# Tuning a minibinder against the putative regulator YusO

The target is the putative HTH-type transcriptional regulator YusO from Planctomycetota.

Target sequence: MSPNKKSEPTQDPRPLQQELKKKAPFTSPHQEAVLNVLRTSDQFQNRFCRLLRKYGLTGSQYNVLRILRGEGKPLPSLEIADRMIQVVPAITGLIDRLEKQGFVSRDRSTVDRRVVNVAITNKGLDVLEPLDRPVETLHKQLLKHLDRSELSQLNHLLEKARSRLDAADD

Starting binder: MELLEELLKAKSTKEAYRIGIEINSIIDNKLNDPEIAKALIKEAEEFLEKAKKLPESPTQSAKIEAYTSVIRTLKEKYEKLLQ

A model of the two together, with the target as the first chain:
């Protein structure tokens, strides 16, 4: 507990190895980075889940409603699935639950009957409206200790990290 | 189009999104003249720039997103009408 410096951060970042109480070093900087991303994602998701639970929504339900609201018109369910932040194994079950709650409506395309179009309802807009400011605030609070340059660098590095995944599966 | 101006004047995020959805429905179901579509694109882009100059708020963000959706819908409709 000695004071370190004049600009003492109250919460200096701790290495992941220390947080996990890991005795041996990571096998590579690649392993350490992957695990840091997974741990950070889990902590962010937990915070969003706690917020969204107060409004009766899961993270996936919130994501669907935001996609539909942002699109501003009906979308096929498979297009919704493609736009999700996280993969949803059974998009139809998620849409079923949202429809039962009255947050979305669906109707089969008259052009292609295999296509089911999903639209956000007024009740869906109602549930999202009180969340807009709290969600914005949570985004800022989670990363307020990073400055603009650090946020830009973080975004760039995460995007770069994902770019090689398409080359394997194209 | 009067709804484009009403969107700029929206007082809440819900109102902004609702108006955007209404405009998109009108575009998809009632717009059938490519010259009108082209003129509406220009008008909507001008309103988008006005929305970007509003004070930062959740309502400003909703207007920007709604105008962006409207512009995309108009451009898609314009392309279909040219075929």
């Amino acid at each position: 507990m000695s004071p370190n410096k004049k600009s003492e951060p109250t919460q200096d970042p701790r290495p992941l190895q220390q947080e996990l109480k890991k005795k041996a070093p990571f096998t590579s900087p690649h392993q350490e980075a992957v695990l840091n991303v997974l741990r950070t994602s889990d902590q962010f998701q937990n915070r969003f889940c706690r917020l969204l639970r107060k409004y009766g929504l899961t993270g996936s339900q919130y994501n669907v409603l935001r996609i539909l609201r942002g699109e501003g018109k009906p979308l096929p369910s498979l297009e919704i699935a493609d736009r999700m932040i996280q993969v949803v194994p059974a998009i139809t079950g998620l849409i079923d639950r949202l429809e039962k709650q009255g947050f979305v409506s669906r109707d089969r395309s008259t052009v292609d009957r295999r296509v089911v179009n999903v639209a956000i309802t007024n009740k869906g807009l109602d549930v999202l409206e009180p969340l807009d400011r709290p969600v914005e605030t949570l985004h800022k609070q989670l990363l307020k200790h990073l400055d603009r340059s650090e946020l830009s660098q973080l975004n760039h590095l995460l995007e770069k990290a994902r770019s090689r995944l398409d080359a394997a599966d194209d | 189009m009067e709804l484009l101006e009403e969107l700029l004047k929206a007082k809440s995020t819900k109102e902004a999104y609702r108006i955007g959805i209404e405009i998109n429905s009108i575009i998809d179901n009632k717009l059938n003249d490519p010259e009108i579509a082209k003129a509406l694109i220009k008008e909507a882009e001008e309103f988008l720039e006005k929305a970007k100059k509003l004070p930062e708020s959740p309502t400003q963000s909703a207007k920007i997103e709604a105008y962006t959706s409207v512009i995309r819908t108009l451009k898609e409709k314009y392309e279909k009408l040219l075929q």

All structures here are predicted, and every outcome reflects a computed score for the interface, with nothing measured at the bench.

## Helices 2 and 4 along target residues 69 to 73

Trial 1 is Y17T+E76S. Tyr17, on binder helix 2, rests against the target's Arg69, while Glu76, on binder helix 4, forms a salt bridge with the target's Lys73. The pair is predicted to be very damaging, so the starting sequence remains the working design. The variant cannot be placed reliably on the target. Threonine probably cannot cover an arginine side chain as an aromatic ring can, but the lost charge pair could also contribute.

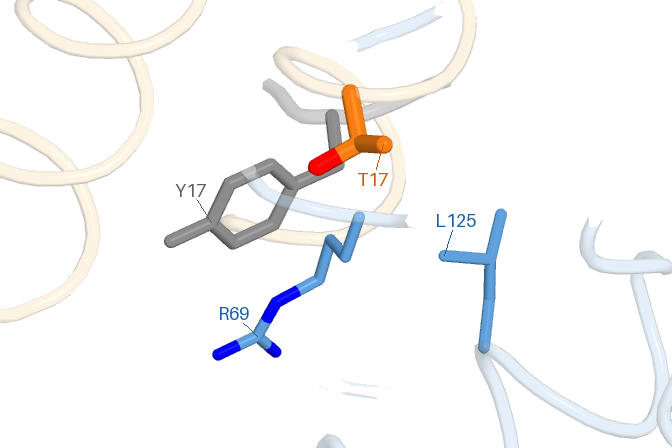
Y17T beside target Arg69 and Leu125, with the old side chain in gray, the new one in orange and target residues in blue. Here and below, any dashes link polar atoms that lie close in one sampled model; the discussion ignores those that don't recur across predictions.

Trial 2 makes Y17D alone, again replacing the ring that lies against target Arg69. By the score it is far inferior. There is no trustworthy pose to read contacts from, but this time the loss belongs to position 17. An acid might look like a natural partner for arginine, yet the broad surface of tyrosine seems to be worth more here than an opposite charge.

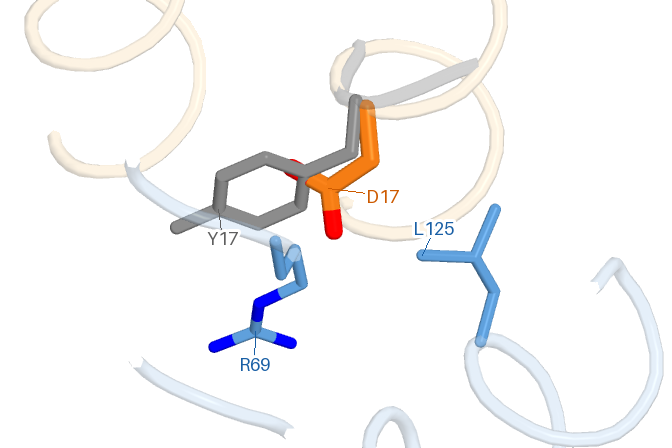
Y17D, overlaid on the working design's pose, with target Arg69 and Leu125.

Trial 3, E76I, changes the binder glutamate that pairs with target Lys73. It is predicted to be tolerated, with essentially no change, and is not kept. Ile76 makes no lasting contact with the target. The salt bridge therefore looks dispensable, as those exposed to water often are, which makes Y17T the likelier cause of the loss in trial 1.

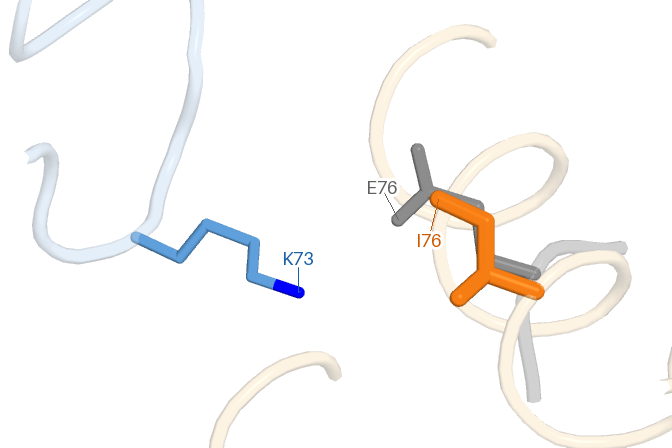
E76I with target Lys73.

Trial 4 is G20R, at a helix 2 glycine that only grazes target Gly72. The prediction is severe damage, and the binding mode becomes uncertain. A plausible explanation is crowding: glycine lets the helix approach the target's loop closely, and a long, charged side chain may have nowhere to go.

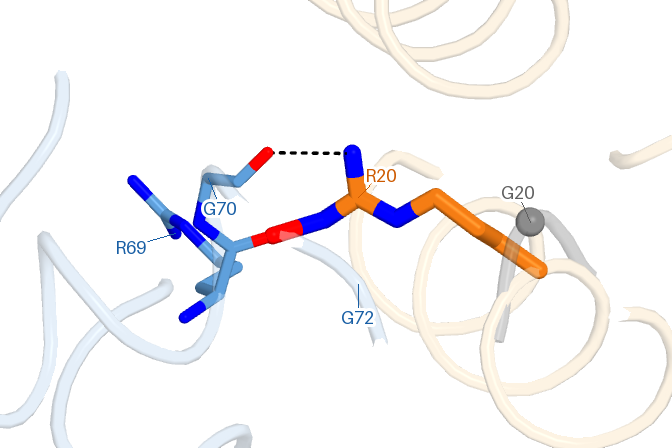
G20R with target Arg69, Gly70 and Gly72.

Trial 5 combines Y17D+T73E. Binder Tyr17 lies on target Arg69, and binder Thr73, on helix 4, just brushes target Lys73. This variant is far inferior to the working design by the score, and no dependable complex emerges. Y17D was enough to do that alone, and an added acid near the lysine does not rescue it.

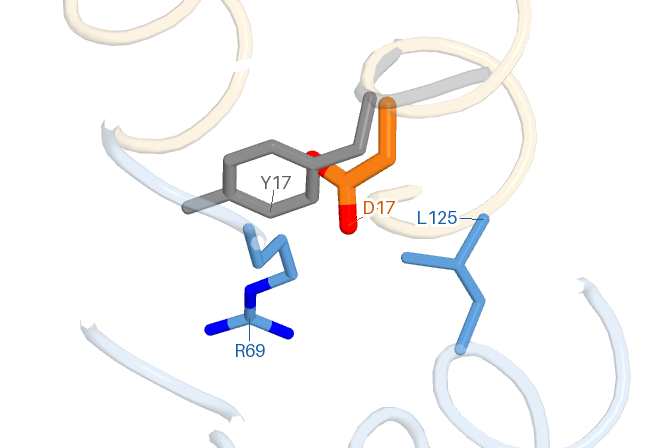
Y17D, superimposed on the working design's pose, near target Arg69 and Leu125.

Trial 6, Y17R+R72H, replaces the tyrosine on target Arg69 along with binder Arg72, which forms a salt bridge from helix 4 to target Glu71. Together they are predicted to be highly damaging. The pose is too uncertain to give new contacts. Placing one arginine against another may cause repulsion, and the shorter, mostly neutral histidine is unlikely to preserve the salt bridge.

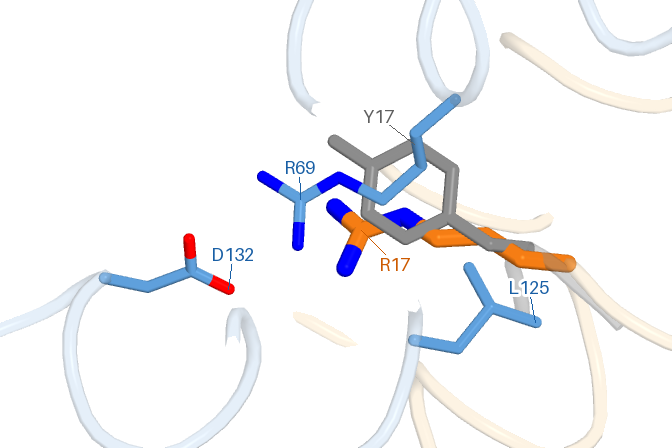
Y17R with target Arg69, Leu125 and Asp132.

Trial 7 is I21H+R72H. Ile21, on binder helix 2, sits against target Gly72, and binder Arg72 pairs with target Glu71. The result is inferior by the score, though less drastically than in trial 6. Again the binder finds no convincing placement. A polar ring may fit poorly where isoleucine lay against the loop, but the two mutations cannot be separated here.

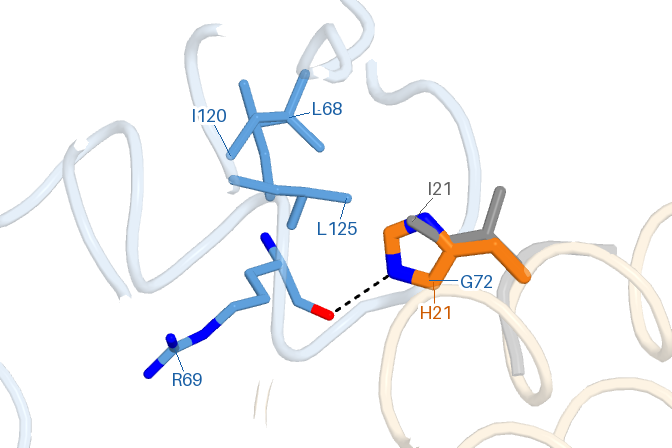
I21H with target Leu68, Arg69, Gly72, Ile120 and Leu125.

## Around target Leu125 and the binder's outer surface

Trial 8 makes R18T, at a helix 2 arginine in only glancing contact with target Leu125. The mutation is predicted to be advantageous and enters the working design. Thr18 touches that leucine just as lightly, so the contacts do not explain the gain.

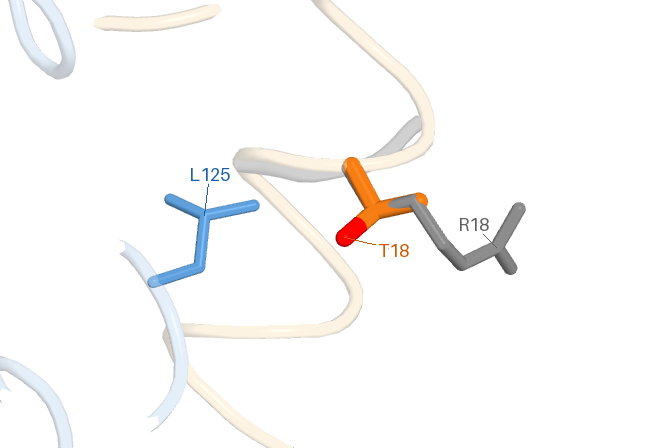
R18T with target Leu125.

Trial 9 tests Y17L+N29D, both on helix 2. Binder Tyr17 leans on target Arg69, whereas binder Asn29 has no regular partner on the target. The score puts this variant far below the working design, and its pose is unreliable. If position 17 is responsible, as the earlier trials suggest, hydrophobicity alone is not enough, and the reach or flat face of tyrosine matters.

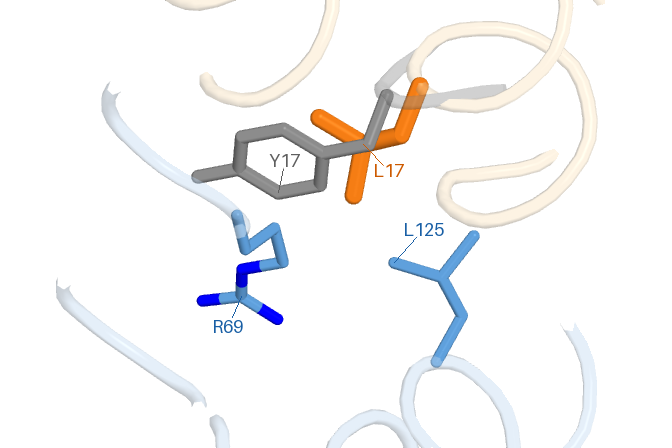
Y17L with target Arg69 and Leu125.

Trial 10, K63I, alters a helix 4 lysine that makes no sustained contact with the target. It comes out neutral by the score and is left behind. Ile63 does not engage the target either, which probably explains why losing a charge matters so little.

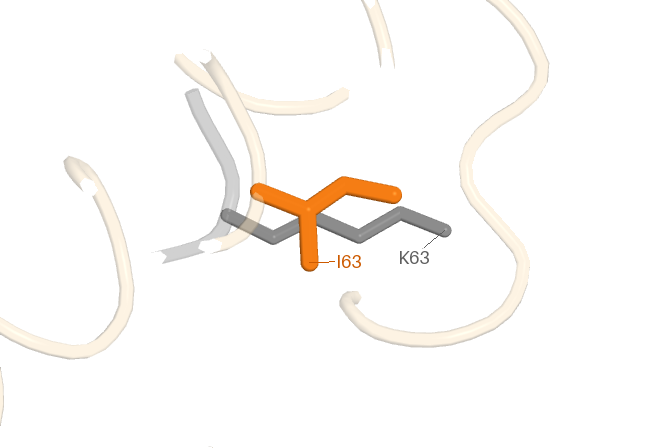
K63I, with no target residue near enough to be drawn.

## The target helix at Arg133 and the loop at Lys73

Trial 11 is P58L+E79A, both on binder helix 4. Pro58 touches target Arg133, and Glu79 has no consistent target contact. The pair is superior by the score, and both mutations are carried forward. Leu58 now spreads across target Asp132, Arg133 and Glu136, while Ala79 stays out of the interface. That makes leucine the likelier contributor, although it is not tested alone. Charged residues have hydrocarbon stems, and these can form a useful shelf for a nonpolar side chain.

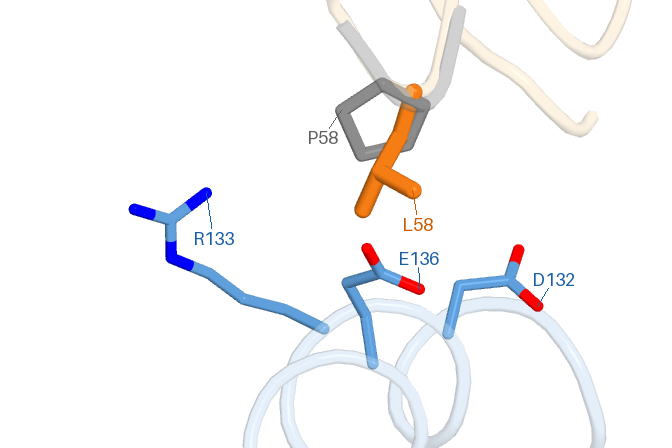
P58L with target Asp132, Arg133 and Glu136.

Trial 12 makes I21L+T73W. In the current working design, binder Ile21 contacts both target Gly72 and Leu125, and binder Thr73 scarcely reaches target Lys73. The combination is predicted to be strongly damaging. Leu21 keeps the glycine contact but loses Leu125. Trp73 lies against target Glu71 and Lys73, and hydrogen bonds to the glutamate's backbone and side chain. Extra contacts evidently do not guarantee a better design: the changed branching at 21 may loosen the fit, or the bulky tryptophan may disturb how the helices sit.

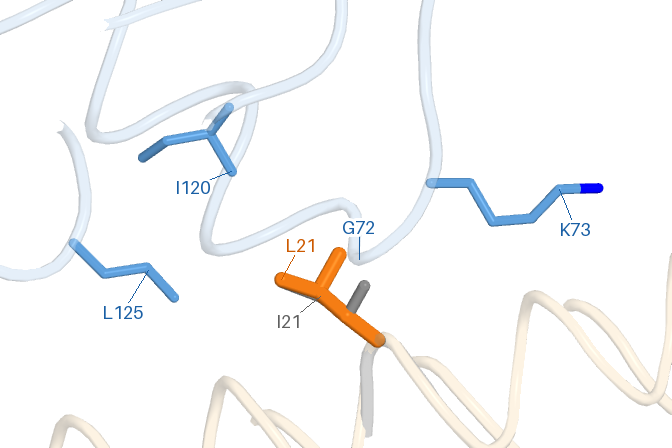
I21L with target Gly72, Lys73, Ile120 and Leu125.

Trial 13 is D28L+L58I. Asp28, on binder helix 2, has a salt bridge to target Lys73, and binder Leu58 covers target Asp132, Arg133 and Glu136. This pair is predicted to be advantageous and becomes part of the working design. Leu28 rests against the lysine, and Ile58 keeps the same partners as leucine. Elsewhere, binder Thr73 now packs against and hydrogen bonds to target Lys73, and binder Thr13 settles against target Asp132. A snugger fit at both patches may explain the gain, with neither mutation isolated.

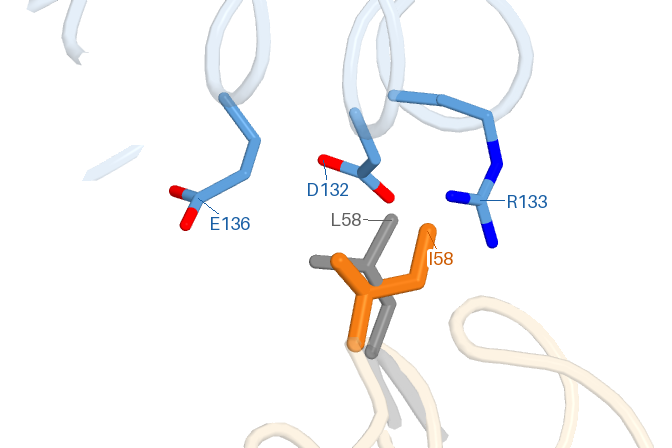
L58I with target Asp132, Arg133 and Glu136.

Trial 14 tries S12D+T73I. Ser12, in a binder loop, lightly touches target Glu129, while binder Thr73 has its packing and hydrogen bond with target Lys73. By the score the variant is inferior. Asp12 puts a negative charge close to Glu129, and Ile73 retains the packing but cannot make the hydrogen bond. Either cost could account for the result, and a new hydrogen bond from binder Arg72 to the backbone of target Glu71 does not make up for it.

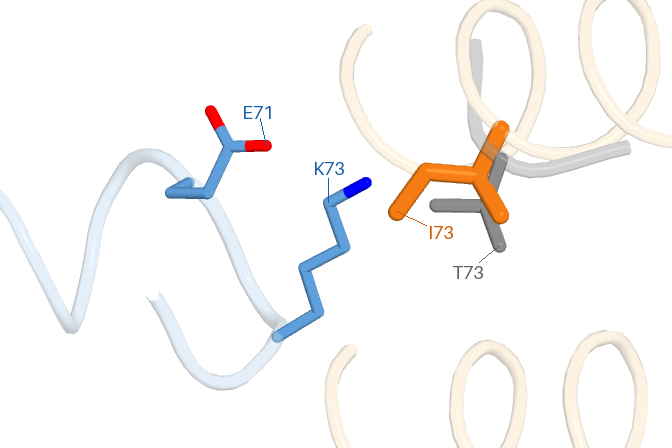
T73I with target Glu71 and Lys73.

Trial 15, E2K+I58P, changes a helix 1 glutamate with no stable target contact and restores proline where isoleucine spans target Asp132, Arg133 and Glu136. It is predicted to be damaging. Lys2 has no steady partner either, and Pro58 reaches only Arg133. Binder Thr13 loses its packing against target Asp132, although binder Lys14 gains some against target Asp126. Together with trial 11, this suggests that broader coverage from position 58 is useful.

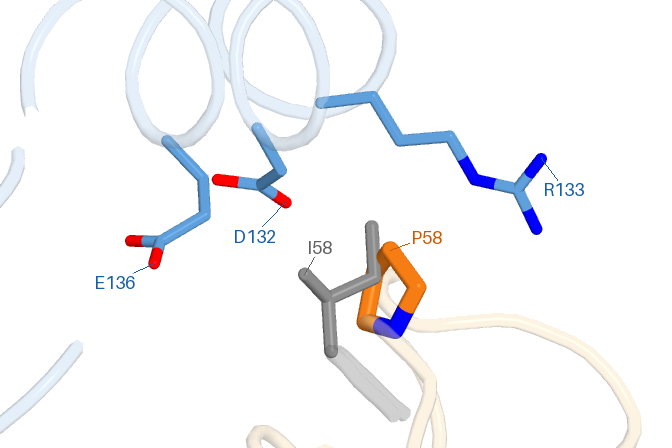
I58P with target Asp132, Arg133 and Glu136.

## Helix 2 against target residues 120 to 129

Trial 16 is K14V+T73Q. Lys14, on binder helix 2, hydrogen bonds to target Asn122, forms a salt bridge with Asp126, and lies along Leu125 and Glu129. Binder Thr73 touches and hydrogen bonds to target Lys73. The variant is markedly inferior by the score. Gln73 preserves both interactions, whereas Val14 keeps the packing but neither polar link. Binder Thr13 also lets go of target Asp132, and target Leu125 trades its contact with binder Ile21 for one with Tyr17. Losing the lysine's long reach and charged tip is the likelier cause, though glutamine may contribute.

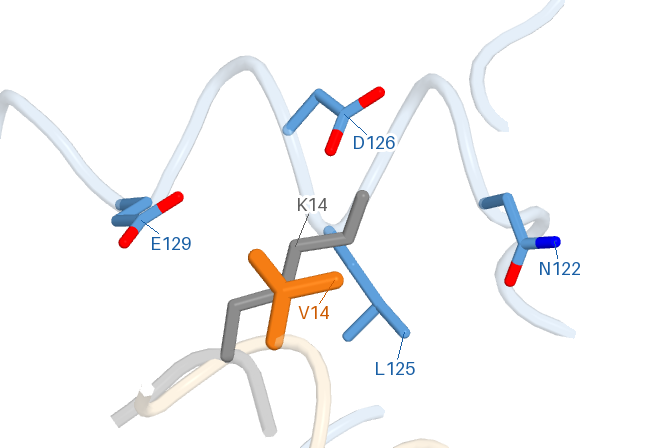
K14V with target Asn122, Leu125, Asp126 and Glu129.

Trial 17 makes I21M alone, at the binder isoleucine touching target Gly72 and Leu125. The mutation is predicted to be damaging and is dropped. Met21 keeps both partners and adds target Arg69 and Ile120, so lost contacts are not the explanation. Perhaps the compact, branched isoleucine fits better than a flexible chain that must be held in place.

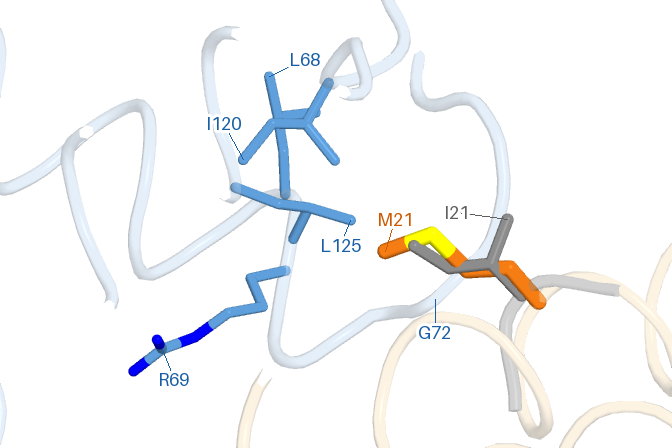
I21M with target Leu68, Arg69, Gly72, Ile120 and Leu125.

## The whole interface

The best design is the one from trial 13, carrying R18T+D28L+P58I+E79A relative to the start. It is far superior to the starting binder by the score, and its interface is predicted with confidence.

Final binder: MELLEELLKAKSTKEAYTIGIEINSIILNKLNDPEIAKALIKEAEEFLEKAKKLPESITQSAKIEAYTSVIRTLKEKYAKLLQ

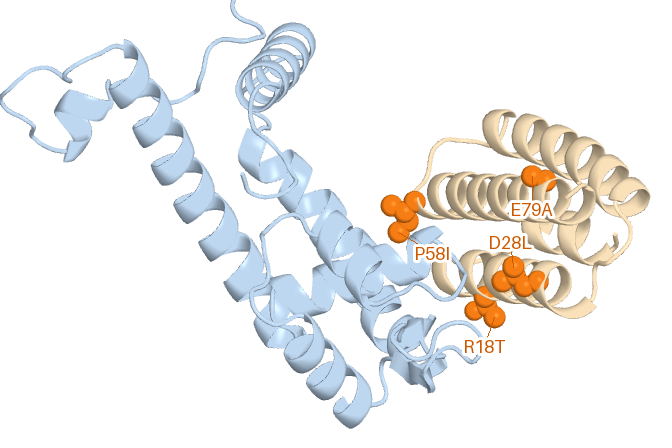
The final complex, with the target in pale blue, the binder in pale orange and side chains that differ from the start as orange spheres.

On binder helix 2, the predictions favor tyrosine at 17 against target Arg69, isoleucine at 21 against target Gly72 and Leu125, and lysine at 14 reaching target Asn122 and Asp126. Position 20 probably needs to stay small, although only arginine is tried there. Threonine is preferred to arginine at 18 for no evident structural reason. Hydrogen bonds from binder Thr13 to target Asp132, and from binder Asn24 and Ser69 to the target backbone, complete the interface along with binder Glu65 on target Gly70, but none of these positions is tested.

Around the target's charged side chains, the favored designs often use nonpolar packing, with isoleucine or leucine at 58 across target Asp132, Arg133 and Glu136, and leucine at 28 beside target Lys73. A hydrogen-bonding threonine at binder position 73 also appears to suit that lysine. These preferences come from paired mutations and are less certain. The salt bridge from binder Glu76 appears optional.

The predictions argue against replacing the binder's Tyr17, crowding position 20, reshaping Ile21 and, more tentatively, shortening Lys14 or placing an acid at 12 beside target Glu129. They reward side chains that fit this surface, and a larger one that merely touches more of it can fare worse.